Side-chain changes in a minibinder against a bacterial nitrogen regulatory protein

The binder covers a surface of a bacterial nitrogen regulatory protein formed by a helix, the loops around it and the edge of a sheet. The binder itself has 67 residues and two helices. All structures and binding effects described here are computed, not measured.

Target sequence: MPVTDLVTPHAVIPALKVVGKKQALQELAEKAAELTGQNERAVLEVLMQRERLGSTAVGNGIAIPHGKLPKLDKLFGLFARLGRPIDFEALDNQPVDLVFLLLAPEGAGADHLKALARVARLLREPAVAKKLRESEDAEALYAVLTAPAA

Starting binder: QSFRSLSARERERDREEFERAFKLLEEMMERFEEFEKTTADPKEIERREDEILRQFFRLLEEFNANQ

Computed backbone of the complex, before any changes:
């Protein structure tokens, strides 16, 4: 399953209320820290460091902030639908409303690359993005994210 | 009717270009897996991983910049 091993039902936020990229990363880092037991400031730092190298937006209203943590023991995913689209400095100039945060152990190697590629391909599918935007709640979002590939 | 056809054509071109970039990423990942099998130094593996991630996002950036 492409992302079932990355995201749990508790790692889905159906309506994250934020007004900008920095606040979005702060809120996501807080939730990720809660779910993984990682230090919140360490999570936020790796996400911000990556964003400073260039936006993690992949187009069509989708962003995949990501980073590596030395104390993490497995890949971790957190999906958020934003209550309102925000400026994520996307090169297609579309504001972002779908965010998938990906955290990886420093030893993940190919597994990290494969996870990011699977997430990007999934969310860039127009039918998937449409279903995510139309979902009523976190349970529906989780079902869309973990549905078997056609 | 015709403006909808042009919008659909534009959407199809975007999908095709993304798939092309993604196919390049898949090829790089396959070569990385072989490199990973034959390389003992974890820091070198991490450096190559980071390079591939940057190349993927750079390909997306270059595509959007050349519109």
């Amino acid at each position: 399953m492409p992302v079932t091993d990355l995201v749990t039902p508790h790692a889905v936020i159906p309506a994250l209320k934020v007004v900008g990229k920095k606040q979005a990363l702060q809120e996501l880092a807080e939730k990720a820290a809660e779910l993984t037991g990682q230090n919140e400031r360490a999570v936020l730092e790796v996400l911000m460091q990556r964003e400073r190298l260039g936006s993690t937006a992949v187009g069509n209203g989708i962003a995949i902030p990501h980073g590596k943590l030395p104390k993490l023991d497995k890949l971790f995913g957190l999906f958020a639908r934003l209550g309102r689209p925000i400026d994520f400095e996307a090169l297609d100039n579309q504001p972002v409303d779908l965010v998938f945060l990906l955290l990886a152990p420093e030893g993940a190697g190919a597994d990290h690359l494969k996870a990011l590629a699977r997430v990007a391909r999934l969310l860039r599918e127009p039918a998937v993005a449409k279903k995510l935007r139309e979902s009523e709640d976190a349970e529906a979002l989780y079902a869309v994210l973990t549905a078997p590939a056609a | 009717q015709s403006f909808r056809s042009l919008s659909a054509r534009e959407r199809e071109r975007d999908r095709e270009e993304f798939e092309r970039a993604f196919k390049l990423l898949e090829e790089m990942m396959e070569r990385f897996e072989e490199f990973e099998k034959t390389t003992a130094d974890p820091k070198e593996i991490e450096r190559r991983e980071d390079e591939i991630l940057r190349q993927f996002f750079r390909l997306l950036e270059e595509f959007n910049a050349n519109q």

Each round mutates the current lead, initially the starting binder, and is compared with it. Mutated residues always belong to the binder, and the residues they touch belong to the target.

Round 1 puts asparagine in place of Glu19, which forms a salt bridge with Arg121, and valine in place of Phe56, which rests on Leu116. Predicted affinity decreases. No reliable pose emerges, and either the lost charge or the smaller hydrophobic side chain could be responsible.

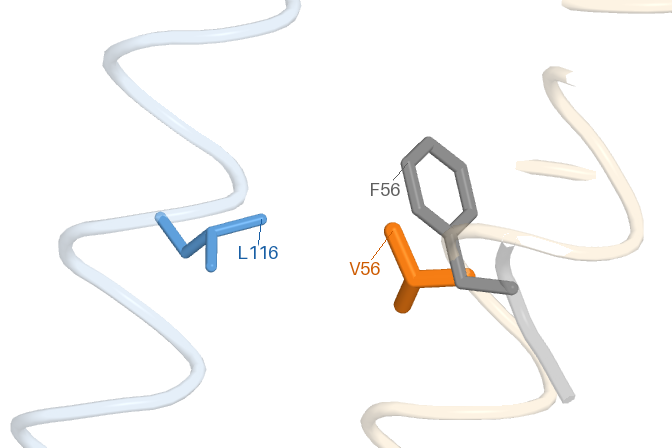
Valine in place of Phe56 beside target Leu116, with the old side chain gray, the new one orange and target residues blue. Throughout, dashed lines are the polar contacts of just the one model drawn; the text goes by what most predictions agree on, which may be fewer bonds.

Round 2 tries aspartate in place of Phe32, whose ring lies over Gly109, Ala110 and Leu113. The variant is a much poorer predicted binder. Its placement is uncertain, but a carboxylate is probably ill suited to this nonpolar patch.

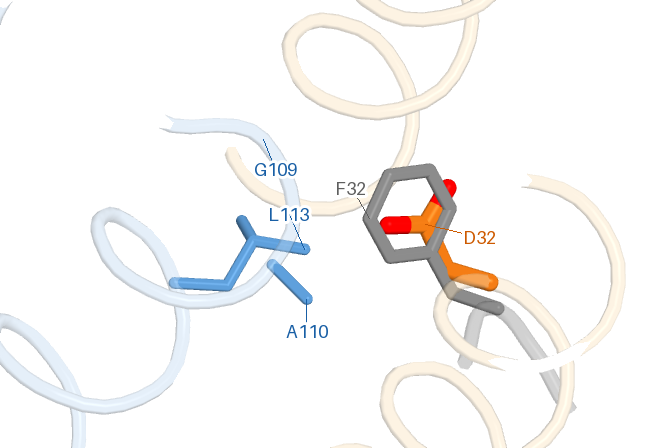
Aspartate in place of Phe32, with target Gly109, Ala110 and Leu113.

Round 3 tests threonine in place of Phe22, which leans on Ala117 and Arg121. The mutation is computed to be unfavorable, and the pose is again unresolved. A small polar residue presumably cannot cover the surface that the ring does.

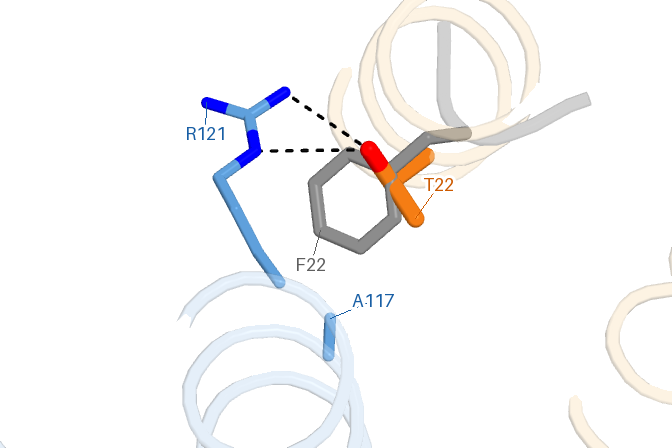
Threonine in place of Phe22, with target Ala117 and Arg121.

Round 4 combines leucine in place of Met29, which touches Leu113, Lys114 and Ala117, with glutamine in place of Phe57, which touches Thr56, Val58 and His66. The pair is expected to reduce affinity. There is no dependable pose, and the effects of reshaping one hydrophobic residue and making another polar cannot be separated.

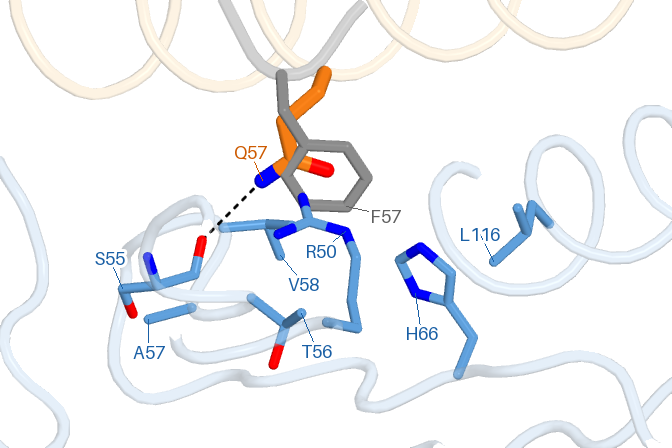
Glutamine in place of Phe57, near target Thr56, Val58, His66 and Leu116.

Round 5 introduces glutamine in place of Glu19 and aspartate in place of Glu33, residues that form salt bridges with Arg121 and Lys114, respectively. Predicted affinity falls. The binder cannot be placed with confidence, though neutralizing one acid and shortening the other might weaken either bridge.

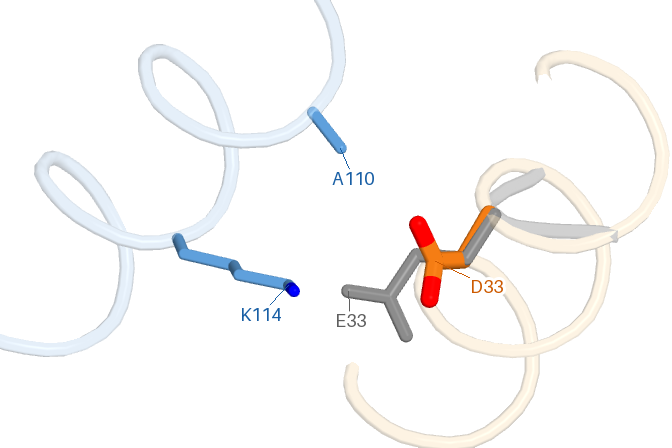
Aspartate in place of Glu33, with target Ala110 and Lys114.

Round 6 puts methionine in place of Glu36, which only grazes Ala108, Gly109 and Ala110. This is a poorer predicted binder. Methionine just brushes Ala110, and such faint contacts do not explain the result.

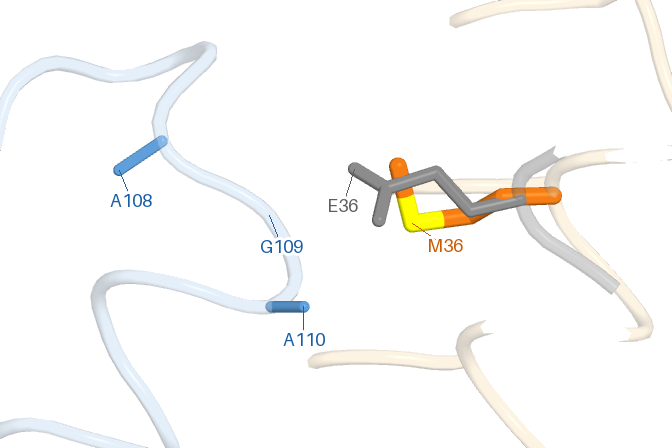
Methionine in place of Glu36, with target Ala108, Gly109 and Ala110.

Round 7, still on the starting binder, tries isoleucine in place of Met29, the residue against Leu113, Lys114 and Ala117. Predicted affinity increases greatly, and the variant becomes the current lead. Isoleucine contacts only Leu113, so added contacts do not account for the gain. A compact, less flexible side chain may simply fit better here.

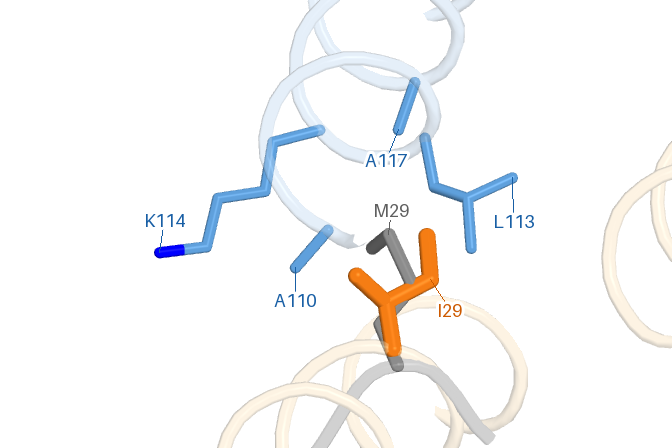
Isoleucine in place of Met29, with target Ala110, Leu113, Lys114 and Ala117.

Round 8 tests isoleucine in place of Phe57, which sits against Thr56, Val58 and His66. Predicted affinity is essentially unchanged, and the lead keeps phenylalanine. Isoleucine reaches the same residues, suggesting that an aliphatic side chain can serve in this setting.

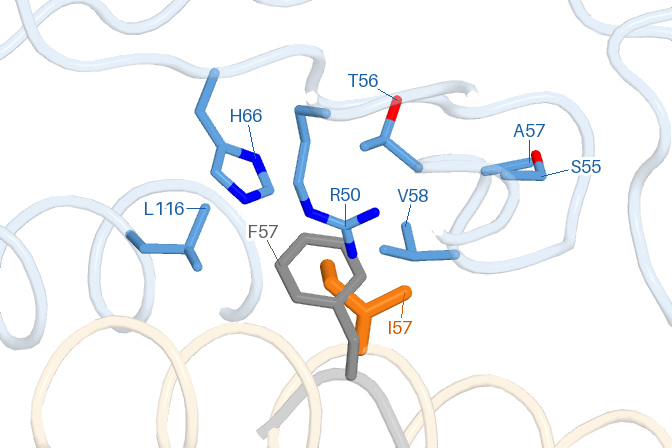
Isoleucine in place of Phe57, near target Thr56, Val58, His66 and Leu116.

Round 9 introduces methionine in place of Leu60, a second-helix residue touching Val58. The mutation is computed to be favorable and is carried forward. Methionine keeps Val58 and also meets Arg124, so its longer reach may help.

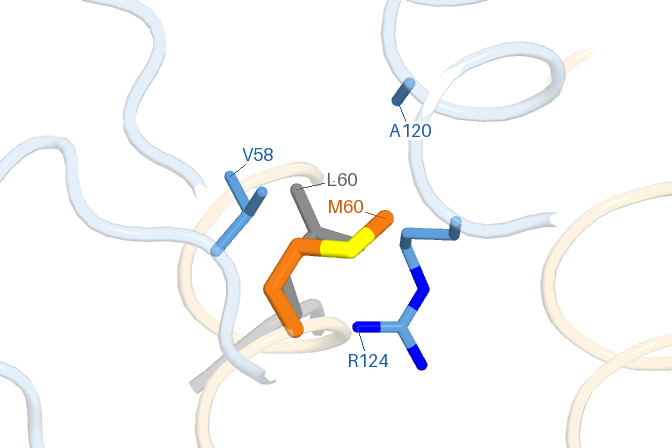
Methionine in place of Leu60, with target Val58, Ala120 and Arg124.

Round 10 puts tyrosine in place of Arg15, which has no lasting contact with the target. The change is expected to reduce affinity and is dropped. Tyrosine lies against Arg124, Glu125 and Pro126, while binder Met60 loses Arg124. These shifts do not clearly explain the decline.

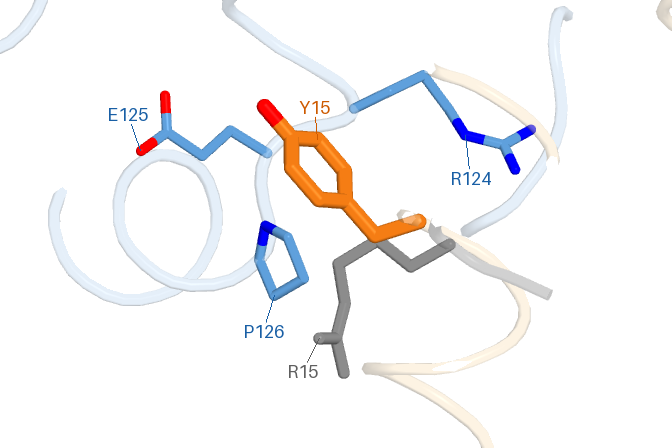
Tyrosine in place of Arg15, with target Arg124, Glu125 and Pro126 and the old binder laid onto the new pose.

Round 11 pairs tyrosine in place of Arg15 with phenylalanine in place of Asp14, and neither original residue touches the target consistently. The double mutant is a better predicted binder and becomes the current lead. Both rings meet Pro126, as does binder Phe3, and tyrosine hydrogen-bonds to Glu125, although binder Met60 again loses Arg124. Since tyrosine alone is computed to be unfavorable, phenylalanine appears to make the difference, perhaps by completing an aromatic cluster around the proline. It is not tested by itself.

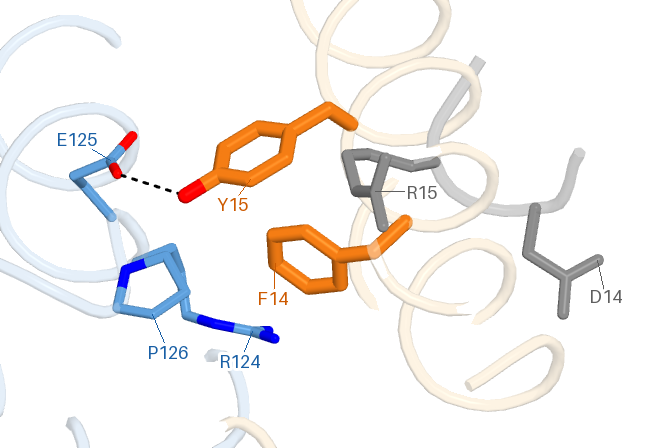
Tyrosine in place of Arg15 and phenylalanine in place of Asp14, with target Arg124, Glu125 and Pro126.

Round 12 tries tyrosine in place of Phe22, now against Ala120 and Arg121, with isoleucine in place of Phe57, now against Thr56, Val58, His66 and Leu116. Predicted affinity drops sharply. Tyrosine retains only Arg121 and isoleucine only His66. The earlier tolerance of isoleucine casts suspicion on the tyrosine hydroxyl, but the lead has since changed, so either mutation could contribute.

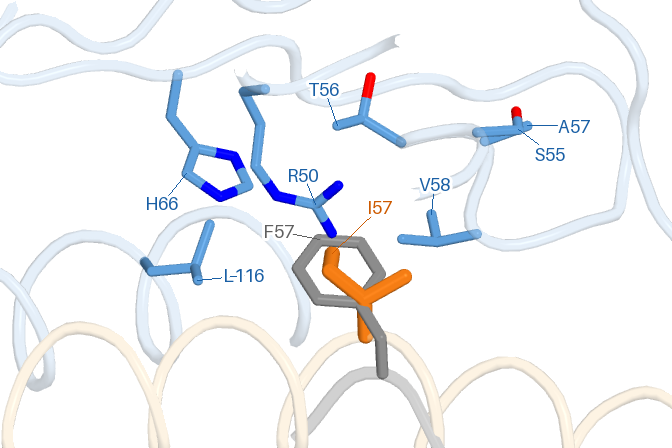
Isoleucine in place of Phe57, shown with target Thr56, Val58, His66 and Leu116.

Round 13 combines tryptophan in place of Phe32, which covers Gly109, Ala110 and Leu113, with alanine in place of Asn64, which hydrogen-bonds to Arg124 and the Val58 backbone. The pair is computed to be strongly unfavorable. Tryptophan misses Gly109, and alanine touches Asp92 but makes neither hydrogen bond. Both losses may matter.

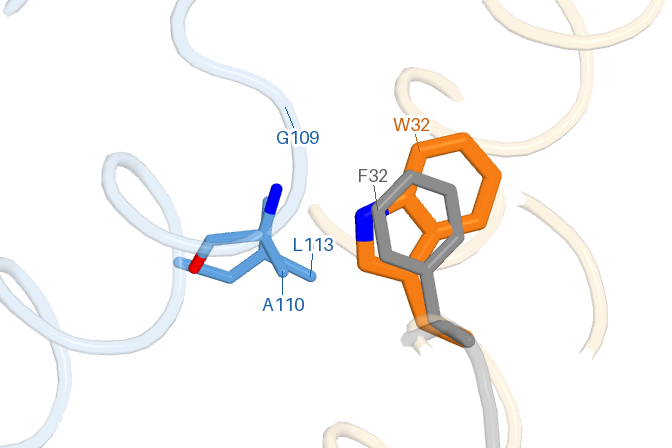
Tryptophan in place of Phe32, with target Gly109, Ala110 and Leu113.

Round 14 tests histidine in place of Glu49, which forms a salt bridge with Lys68, hydrogen-bonds to His112 and touches Gly109 and Leu113. Predicted affinity stays about level, and glutamate is retained. Histidine packs against the same residues and hydrogen-bonds to the Gly109 backbone, which may offset the lost bridge.

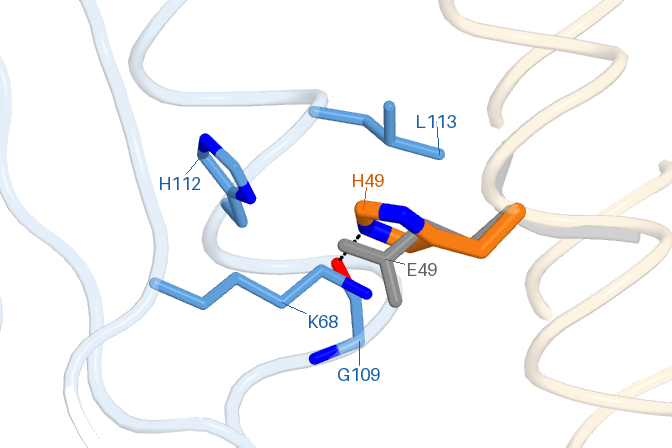
Histidine in place of Glu49, with target Lys68, Gly109, His112 and Leu113.

Round 15 puts glutamate in place of Phe18, which spans Arg121, Arg124 and Glu125. The result is a far poorer predicted binder. Glutamate gains a salt bridge with Arg124 but leaves the other two, and binder Phe3 and Phe14 lose Pro126. The ring's broad coverage seems worth more than the ion pair.

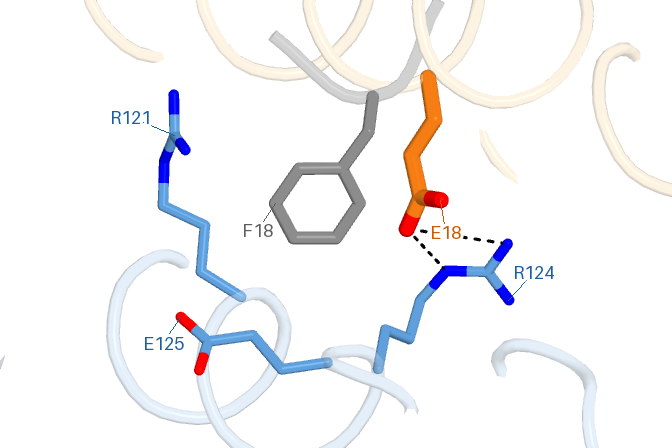
Glutamate in place of Phe18, with target Arg121, Arg124 and Glu125.

Round 16 introduces isoleucine in place of Phe32, the ring over Gly109, Ala110 and Leu113. This is expected to reduce affinity greatly. Isoleucine misses Gly109, and the distant binder residues Phe3 and Phe14 part from Pro126. Hydrophobicity alone appears insufficient, possibly because a flat ring of the right size nestles best against glycine.

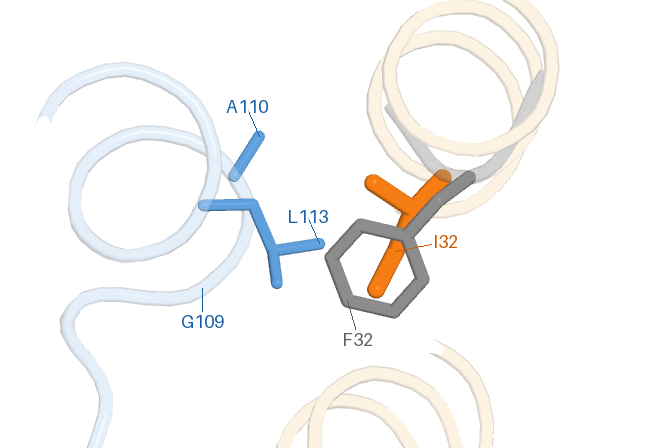
Isoleucine in place of Phe32, with target Gly109, Ala110 and Leu113.

Round 17 joins tryptophan in place of Phe32, on that same patch, with histidine in place of Glu49, the partner of Lys68 and His112. Predicted affinity decreases. Histidine repeats its earlier contacts, while tryptophan again misses Gly109. Because histidine alone makes little difference in this lead, the bulkier ring is the likely cause.

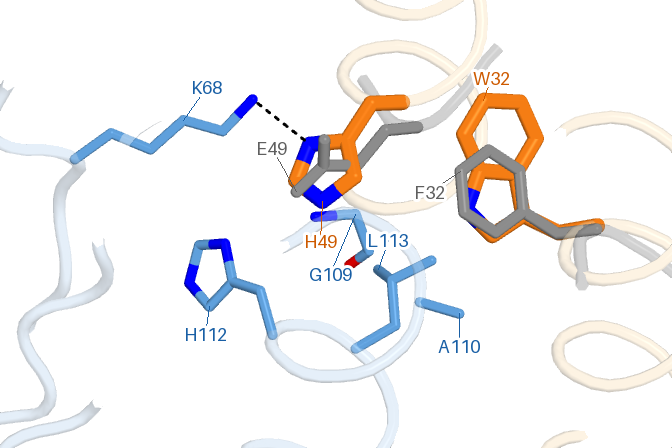
Histidine in place of Glu49 and tryptophan in place of Phe32, with target Lys68, Gly109, Ala110, His112 and Leu113.

The best design is the lead from round 11, carrying Phe14, Tyr15, Ile29 and Met60. It is a far better predicted binder than the starting sequence, and its interface is modelled with confidence.

Final binder: QSFRSLSARERERFYEEFERAFKLLEEMIERFEEFEKTTADPKEIERREDEILRQFFRLMEEFNANQ

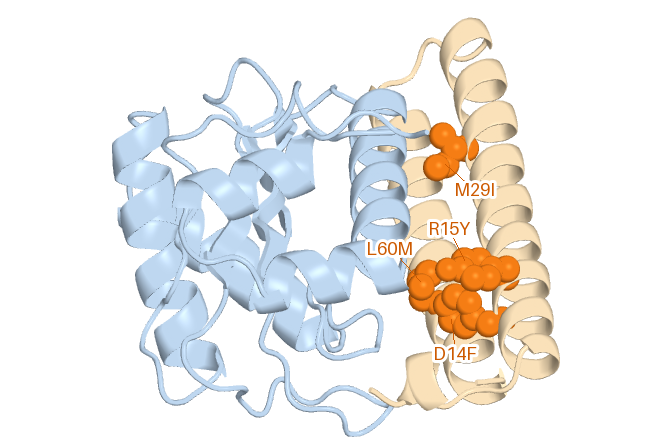
The final complex, with the target pale blue, the binder pale orange and side chains that differ from the start as orange spheres.

Against this target, the predictions favor a hydrophobic face fitted closely to the target helix. At one end, binder position 32 prefers phenylalanine over Gly109, and position 29 prefers isoleucine to methionine against Leu113. Further along, binder Phe22 and Phe18 cover target Arg121 and its neighbors, and rings at binder positions 14 and 15 together meet target Pro126. On the second helix, methionine is favored at 60 beside target Val58, with phenylalanine retained at 56 and 57.

Around this face, the favored design keeps binder Glu19 and Glu26 paired with target Arg121, Glu33 with target Lys114, and Asn64 hydrogen-bonded to the target, though none is tested alone. Binder Glu36 is preferred to methionine, and position 49 accepts glutamate or histidine. The predictions argue against acids at binder positions 18 and 32, threonine at 22, isoleucine or tryptophan at 32, and tyrosine at 15 without phenylalanine beside it.